# Mutating a minibinder against a glucose transporter's EIIB subunit

The target was the EIIB subunit of a glucose PTS transporter from Actinomycetes, part of a bacterial system that phosphorylates sugar as it imports it.

Target sequence: MSKAADLLAGLGGSDNIVEIEPCITRLRTEVENPSLVDEKALKAAGAHGVVVAGSVVQVIVGPEADTLAEDIEDLR

Starting binder, 73 residues: SPEIERSVRRDIEEDAKDALEYGRRQAKKMGGKEAARFMREIKAWIKRRKPEMLTRHIRRREELAARRAAAQQ

Predicted structure:
């Protein structure tokens, strides 16, 4: 399973993602249900950190953020 | 909106800080000259990336705000 697929699962799956945008090292996501976000799974997938503020979940993934966002969008 | 712009700028500055810390951790694995070159390269990348992300994220959040306002009409 790819890093993008593991991150997608950790975010609660395609149905849980309202929005995903890459930044510098972060994937900024808005999710439907923050309770479905699995921080342990995201870190196991290679995230360096996770910042949660309400329905906004920022996953710190490093310099491949652009590529990972594209790969996640392709899986949705 | 000035509120959106301030919020995006804050987020991008925090992300730039994380990016620099990532660079420092990678540079520890290198020799002195290689590490110095790598740090120059990552700082240049951050400098290029910041204005791109600022523009993109402001535009996106303003688009979402406009869509929500239209839906309430």
């Amino acid at each position: 399973m790819s890093k993008a697929a593991d991150l997608l699962a950790g975010l609660g799956g395609s149905d849980n993602i309202v929005e995903i945008e890459p930044c510098i090292t972060r994937l900024r996501t808005e999710v439907e249900n923050p309770s479905l976000v699995d921080e342990k799974a995201l870190k196991a997938a290679g995230a360096h950190g996770v910042v949660v503020a309400g329905s906004v979940v920022q996953v710190i993934v490093g310099p491949e953020a652009d590529t990972l966002a594209e790969d996640i969008e392709d899986l949705r | 909106s000035p509120e959106i712009e301030r919020s995006v700028r804050r987020d991008i500055e925090e992300d730039a800080k994380d990016a620099l810390e990532y660079g420092r951790r990678q540079a520890k694995k290198m020799g002195g000259k290689e590490a110095a070159r790598f740090m120059r390269e990552i700082k240049a990348w951050i400098k290029r990336r910041k204005p791109e992300m600022l523009t993109r994220h402001i535009r996106r959040r303003e688009e979402l705000a406009a869509r929500r306002a239209a839906a309430q009409q």

The site centred on a target loop, C23 to T25, and the strands beside it, which carry acidic E19, E21 and E30 and basic R26 and R28. Target P63 and D66 lay nearby. The binder met this surface with two helices.

Each candidate was made from the template, meaning the best design so far. All structures and changes in binding described here were predicted by a computational model rather than observed.

## Candidate 1: W45H+R49F+R68A

All three mutations fell in the binder's second helix. W45 had rested against target I24 and P63. R49 had touched I24, hydrogen-bonded to the C23 backbone and formed a salt bridge with D66, while R68 had paired with E30.

The result was a large predicted loss, and the model could no longer place the binder reliably. Removing two salt bridges and shrinking an aromatic ring may all have contributed.

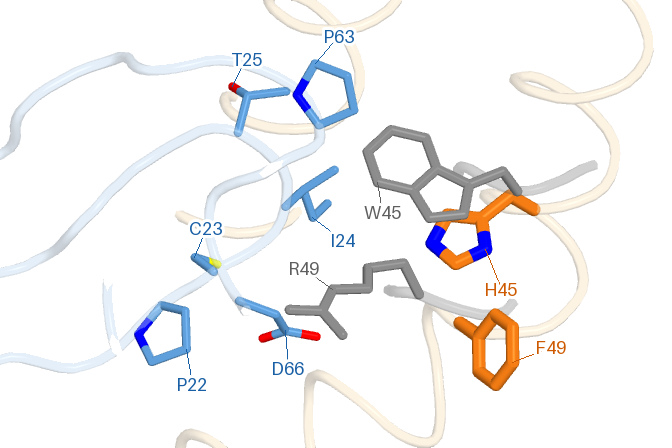
W45H+R49F laid onto the template's pose near target I24, P63 and D66, with old side chains gray, new ones orange and target residues blue. Each close-up shows one of several predicted models, with close polar atoms joined by dashes; the text counts only contacts that most of the models share.

## Candidate 2: D15E

Binder D15, in the first helix, nestled against target C23 through R26, hydrogen-bonding to the backbone of I24, T25 and R26 and to the T25 side chain.

With glutamate, the design was far less likely to bind, by the model, and had no dependable pose. The charge was unchanged, so the extra carbon probably pushed the carboxylate out of register with the loop.

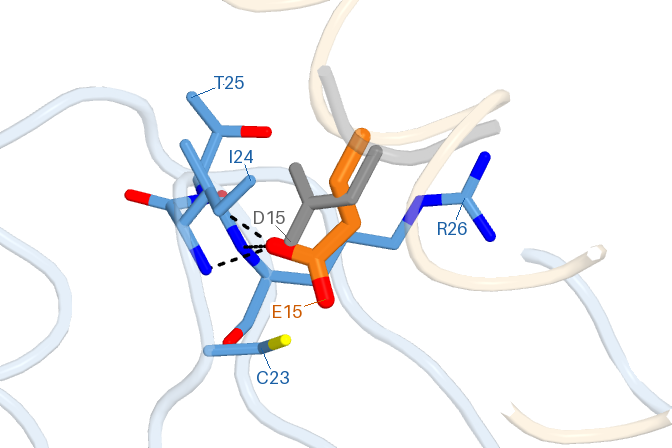
D15E beside target C23, I24, T25 and R26.

## Candidate 3: R49V

Valine replaced binder R49, the arginine that reached target C23, I24 and D66. A predicted loss followed, and the binder's placement became uncertain. Valine is short and uncharged, so losing the polar contacts is a plausible cause.

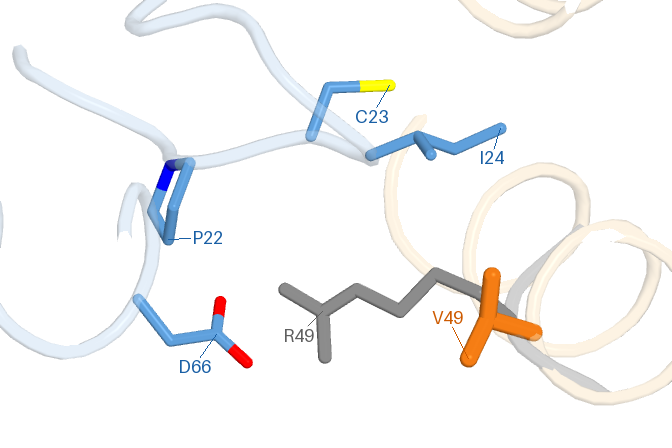
R49V near target C23, I24 and D66.

## Candidate 4: H57N

In the second helix, binder H57 lay against target E21, C23 and R28 and hydrogen-bonded to the P22 backbone. Asparagine brought a predicted gain and entered the template.

N57 kept the E21 contact and the P22 bond. Elsewhere, binder D11 gained a salt bridge with target R28, and binder R56 and R60 gained hydrogen bonds to the backbones of P22 and I20, respectively. The smaller side chain may have let its neighbours settle closer.

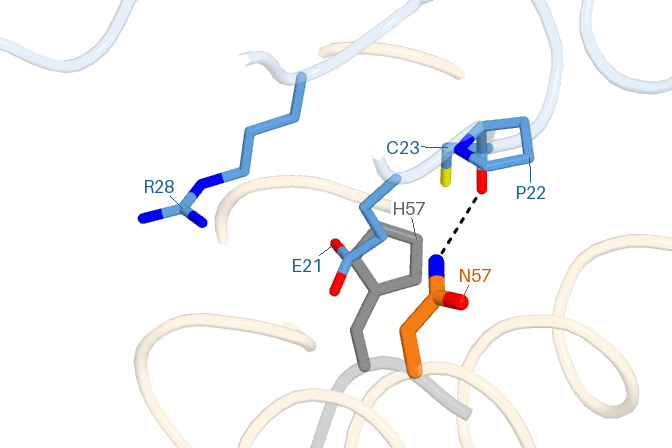
H57N among target E21, P22, C23 and R28.

## Candidate 5: R61K

Binder R61, a turn further along, touched target E21 and R28, forming a salt bridge with the former despite sharing the latter's charge. Lysine produced a large predicted loss, with no reliable pose. Arginine's flat guanidinium group can stack on another arginine while pairing with an acid, which may be why charge alone was not enough.

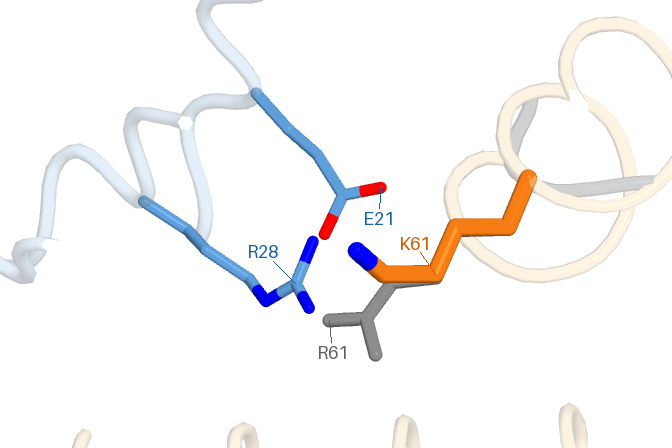
R61K laid onto the template's pose beside target E21 and R28.

## Candidate 6: E14K+R49N+N57P

Binder E14, in the first helix, only grazed target R26. R49 held C23 and D66, and N57 met E21 and P22.

By the model, this candidate was much less likely to bind, and its position was unresolved. Proline could have distorted the helix, though the lost D66 salt bridge or a new positive charge near R26 could also be responsible.

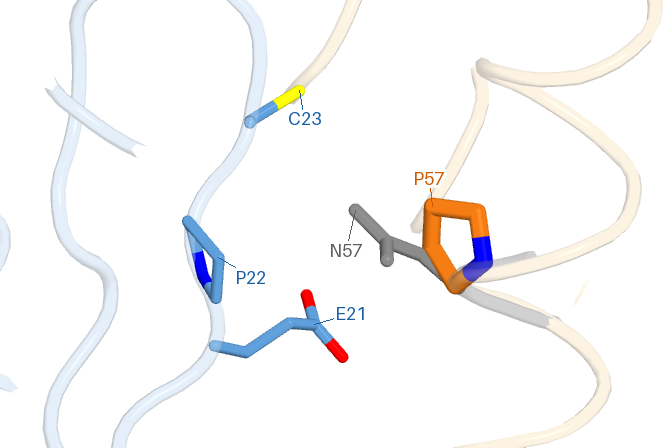
N57P laid onto the template's pose near target E21, P22 and C23.

## Candidate 7: A16F+R49L+N57Q

Binder A16, in the first helix, lightly brushed target I24, while R49 and N57 bonded to the target backbone and R49 also paired with D66.

The predicted loss was large, and no trustworthy pose emerged. Crowding by phenylalanine, leucine's lack of charge and glutamine's extra length are all possible causes that this candidate cannot separate.

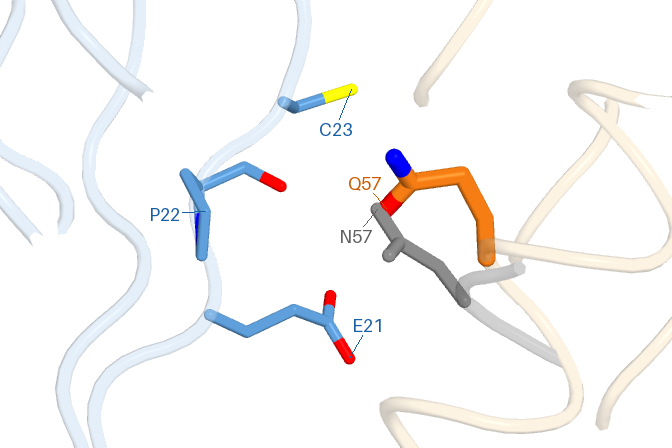
N57Q laid onto the template's pose near target E21, P22 and C23.

## Candidate 8: I12V+E14D+R49K

In the first helix, binder I12 skimmed target C23 and I24, and E14 skimmed R26. R49 still engaged C23 and D66. The combination was more likely to bind, by the model, and all three mutations were carried forward.

V12 and D14 remained marginal contacts. K49 gave up the C23 hydrogen bond but kept the D66 salt bridge and leaned on I24, while binder D11 now sat near the like-charged target E21. Keeping a positive charge at 49 probably mattered, but the contacts do not clearly explain the gain.

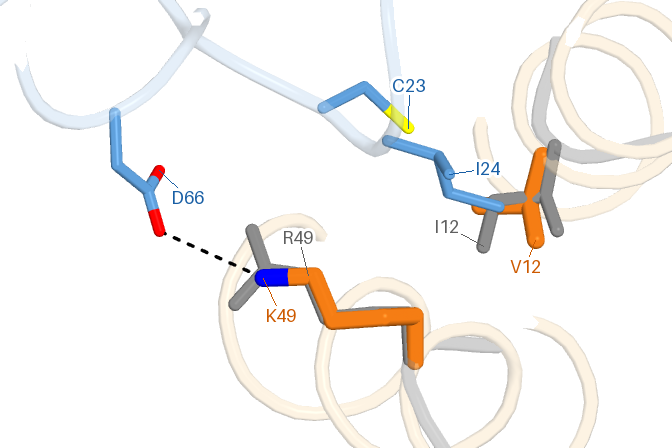
I12V+R49K near target C23, I24 and D66.

## Candidate 9: R56K

Binder R56, in the second helix, linked the target's P22 backbone and D66. Changing it to lysine gave a predicted loss. K56 made no lasting contact, suggesting that spanning both partners takes arginine's reach and multiple hydrogen-bond donors.

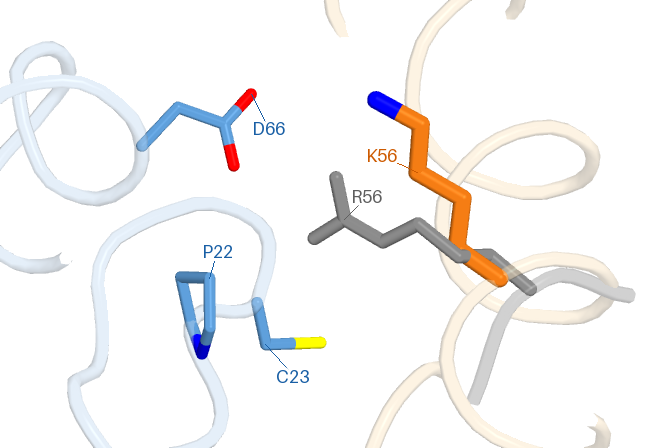
R56K near target P22, C23 and D66.

## Candidate 10: K33R

Binder K33, in the second helix, had no stable contact with the target. Arginine left predicted binding about the same, and the template kept lysine. R33 did not engage the target either, which probably explains the indifference.

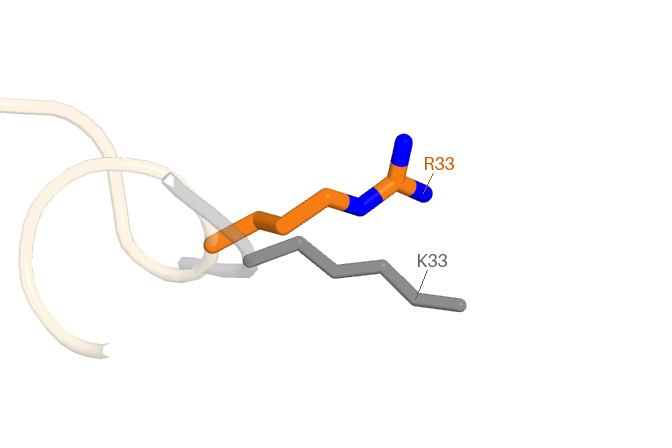
K33R, with no target residue close enough to draw.

## Candidate 11: Y22I

Binder Y22, in the first helix, rested on target P63. Isoleucine yielded a predicted gain, and this candidate became the template.

I22 lay against target T25 and H48 instead. A compact, branched hydrophobic side chain seems to have suited that patch better than the ring suited P63.

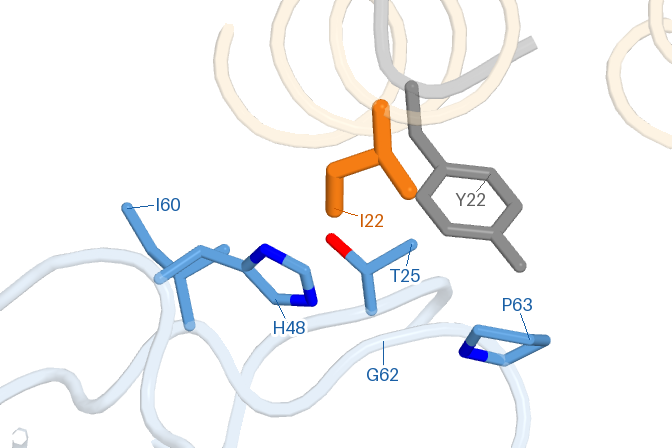
Y22I among target T25, H48, I60 and P63.

## Candidate 12: R56N

Asparagine replaced binder R56, the link between target P22 and D66. The model rated this candidate less likely to bind.

N56 held neither partner, and binder R60 lost its hydrogen bond to the target's I20 backbone. As with lysine, the replacement probably could not bridge the gap.

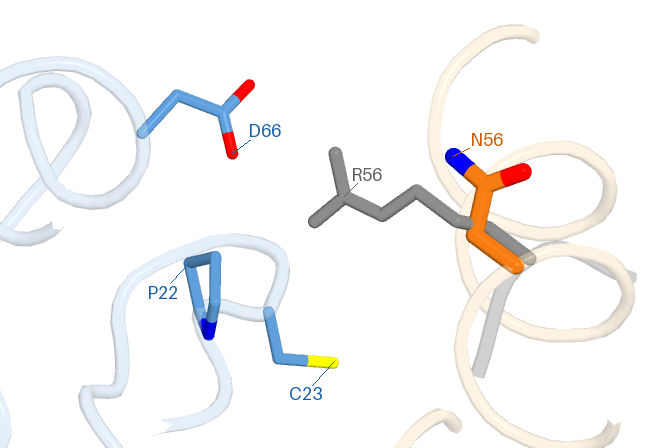
R56N near target P22, C23 and D66.

## Candidate 13: R60I

From the second helix, binder R60 ran along a target strand, pairing with E19, hydrogen-bonding to the I20 backbone and touching E21. The mutation led to a predicted loss. The isoleucine merely brushed E19 and E21, presumably a poor match for this acidic stretch.

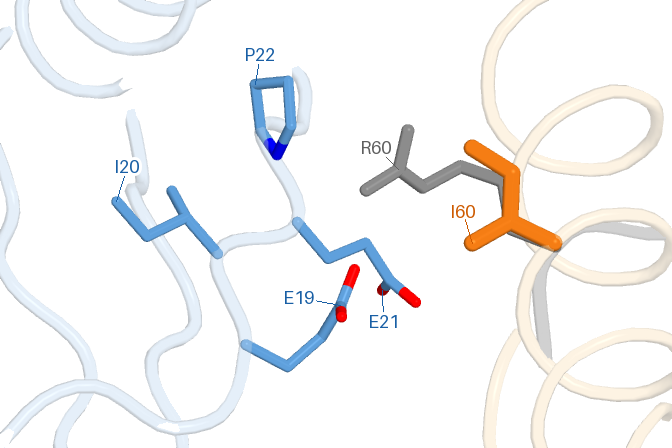
R60I beside target E19, I20 and E21.

## Candidate 14: D11S

Binder D11, in the first helix, formed a salt bridge with target R28 but also sat near acidic E21. Serine made the design less likely to bind, by the model. S11 only grazed target Q58, suggesting that the attraction to R28 had outweighed any repulsion from E21.

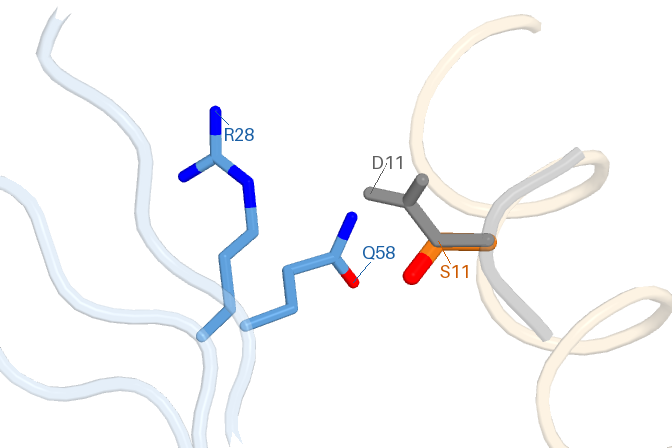
D11S near target R28 and Q58.

## Candidate 15: D15W

Tryptophan took the place of binder D15, which hydrogen-bonded to target I24, T25 and R26. This was a large predicted loss, leaving no convincing pose. Together with D15E, it suggests that the loop needs a small acceptor in just the right place.

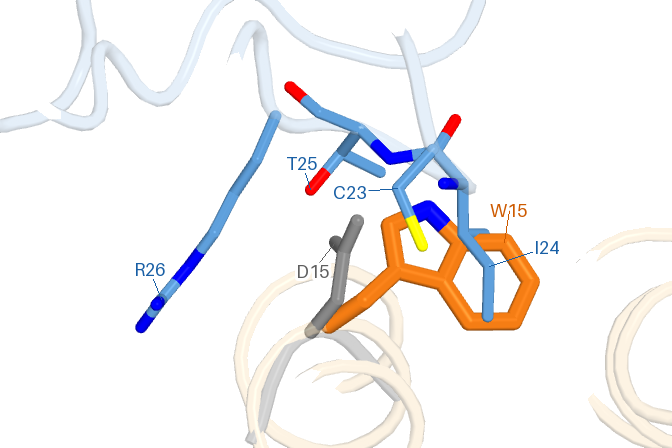
D15W laid onto the template's pose at target C23, I24, T25 and R26.

## Candidate 16: D14S+I22V+R60N

Binder D14 had faint contact with target R26, I22 sat against T25 and H48, and R60 spanned E19 to E21. By the model, the triple mutant was far less likely to bind.

S14 hydrogen-bonded to R26 and N60 to E21, but V22 lost touch with the target, and binder D18 no longer rested on target I60. Binder D11 was also no longer near E21. The new bonds and eased repulsion apparently could not repay the lost packing and R60 contacts, though no single mutation can be blamed.

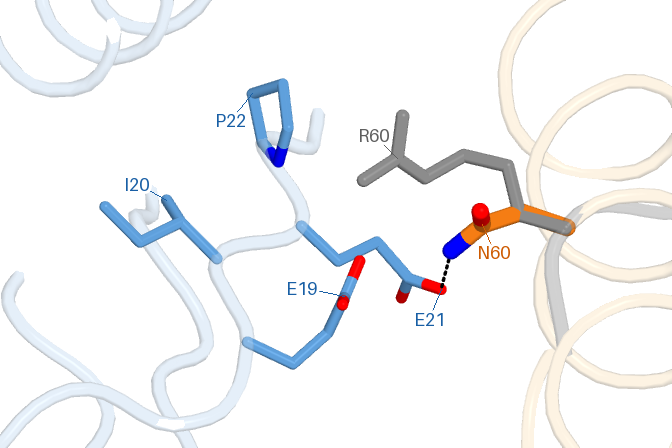
R60N beside target E19, I20 and E21.

## The resulting design

The best design was candidate 11, carrying I12V+E14D+Y22I+R49K+H57N. It showed a large predicted gain over the start, with a confidently modelled interface.

Final sequence: SPEIERSVRRDVEDDAKDALEIGRRQAKKMGGKEAARFMREIKAWIKRKKPEMLTRNIRRREELAARRAAAQQ

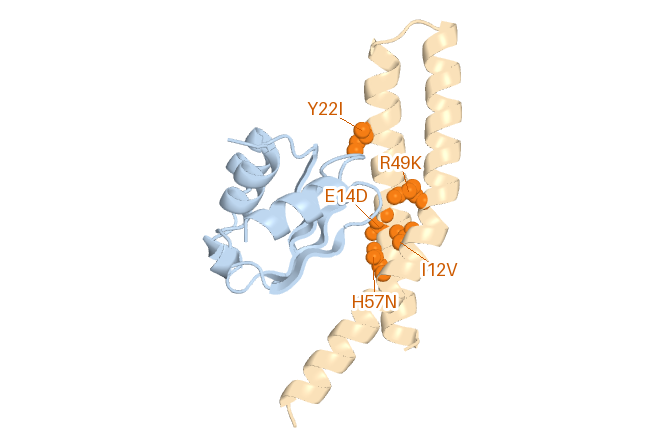
The whole final complex, with the target pale blue, the binder pale orange and side chains that differ from the start as orange spheres.

## What this target wants from a binder

On the binder's first helix, the predictions favored aspartate at 15 to grip the backbone of target I24 to R26, an acid at 11 facing R28, and isoleucine at 22 against T25 and H48.

On the second helix, they favored asparagine over histidine at 57, beside target P22, and a positive charge at 49 facing D66. Arginine was preferred at 56 for P22 and D66, at 60 for E19 and I20, and at 61 for E21. Binder D18, W45, M53, L64 and R68 also made contacts, but none was tested alone.

The predictions argue against enlarging D15, trading salt bridges for short neutral side chains, or assuming that equal charge means an equal fit. Lysine served at 49 alongside two other mutations, yet brought predicted losses at 56 and 61, where the target appears to need arginine's shape as well as its charge.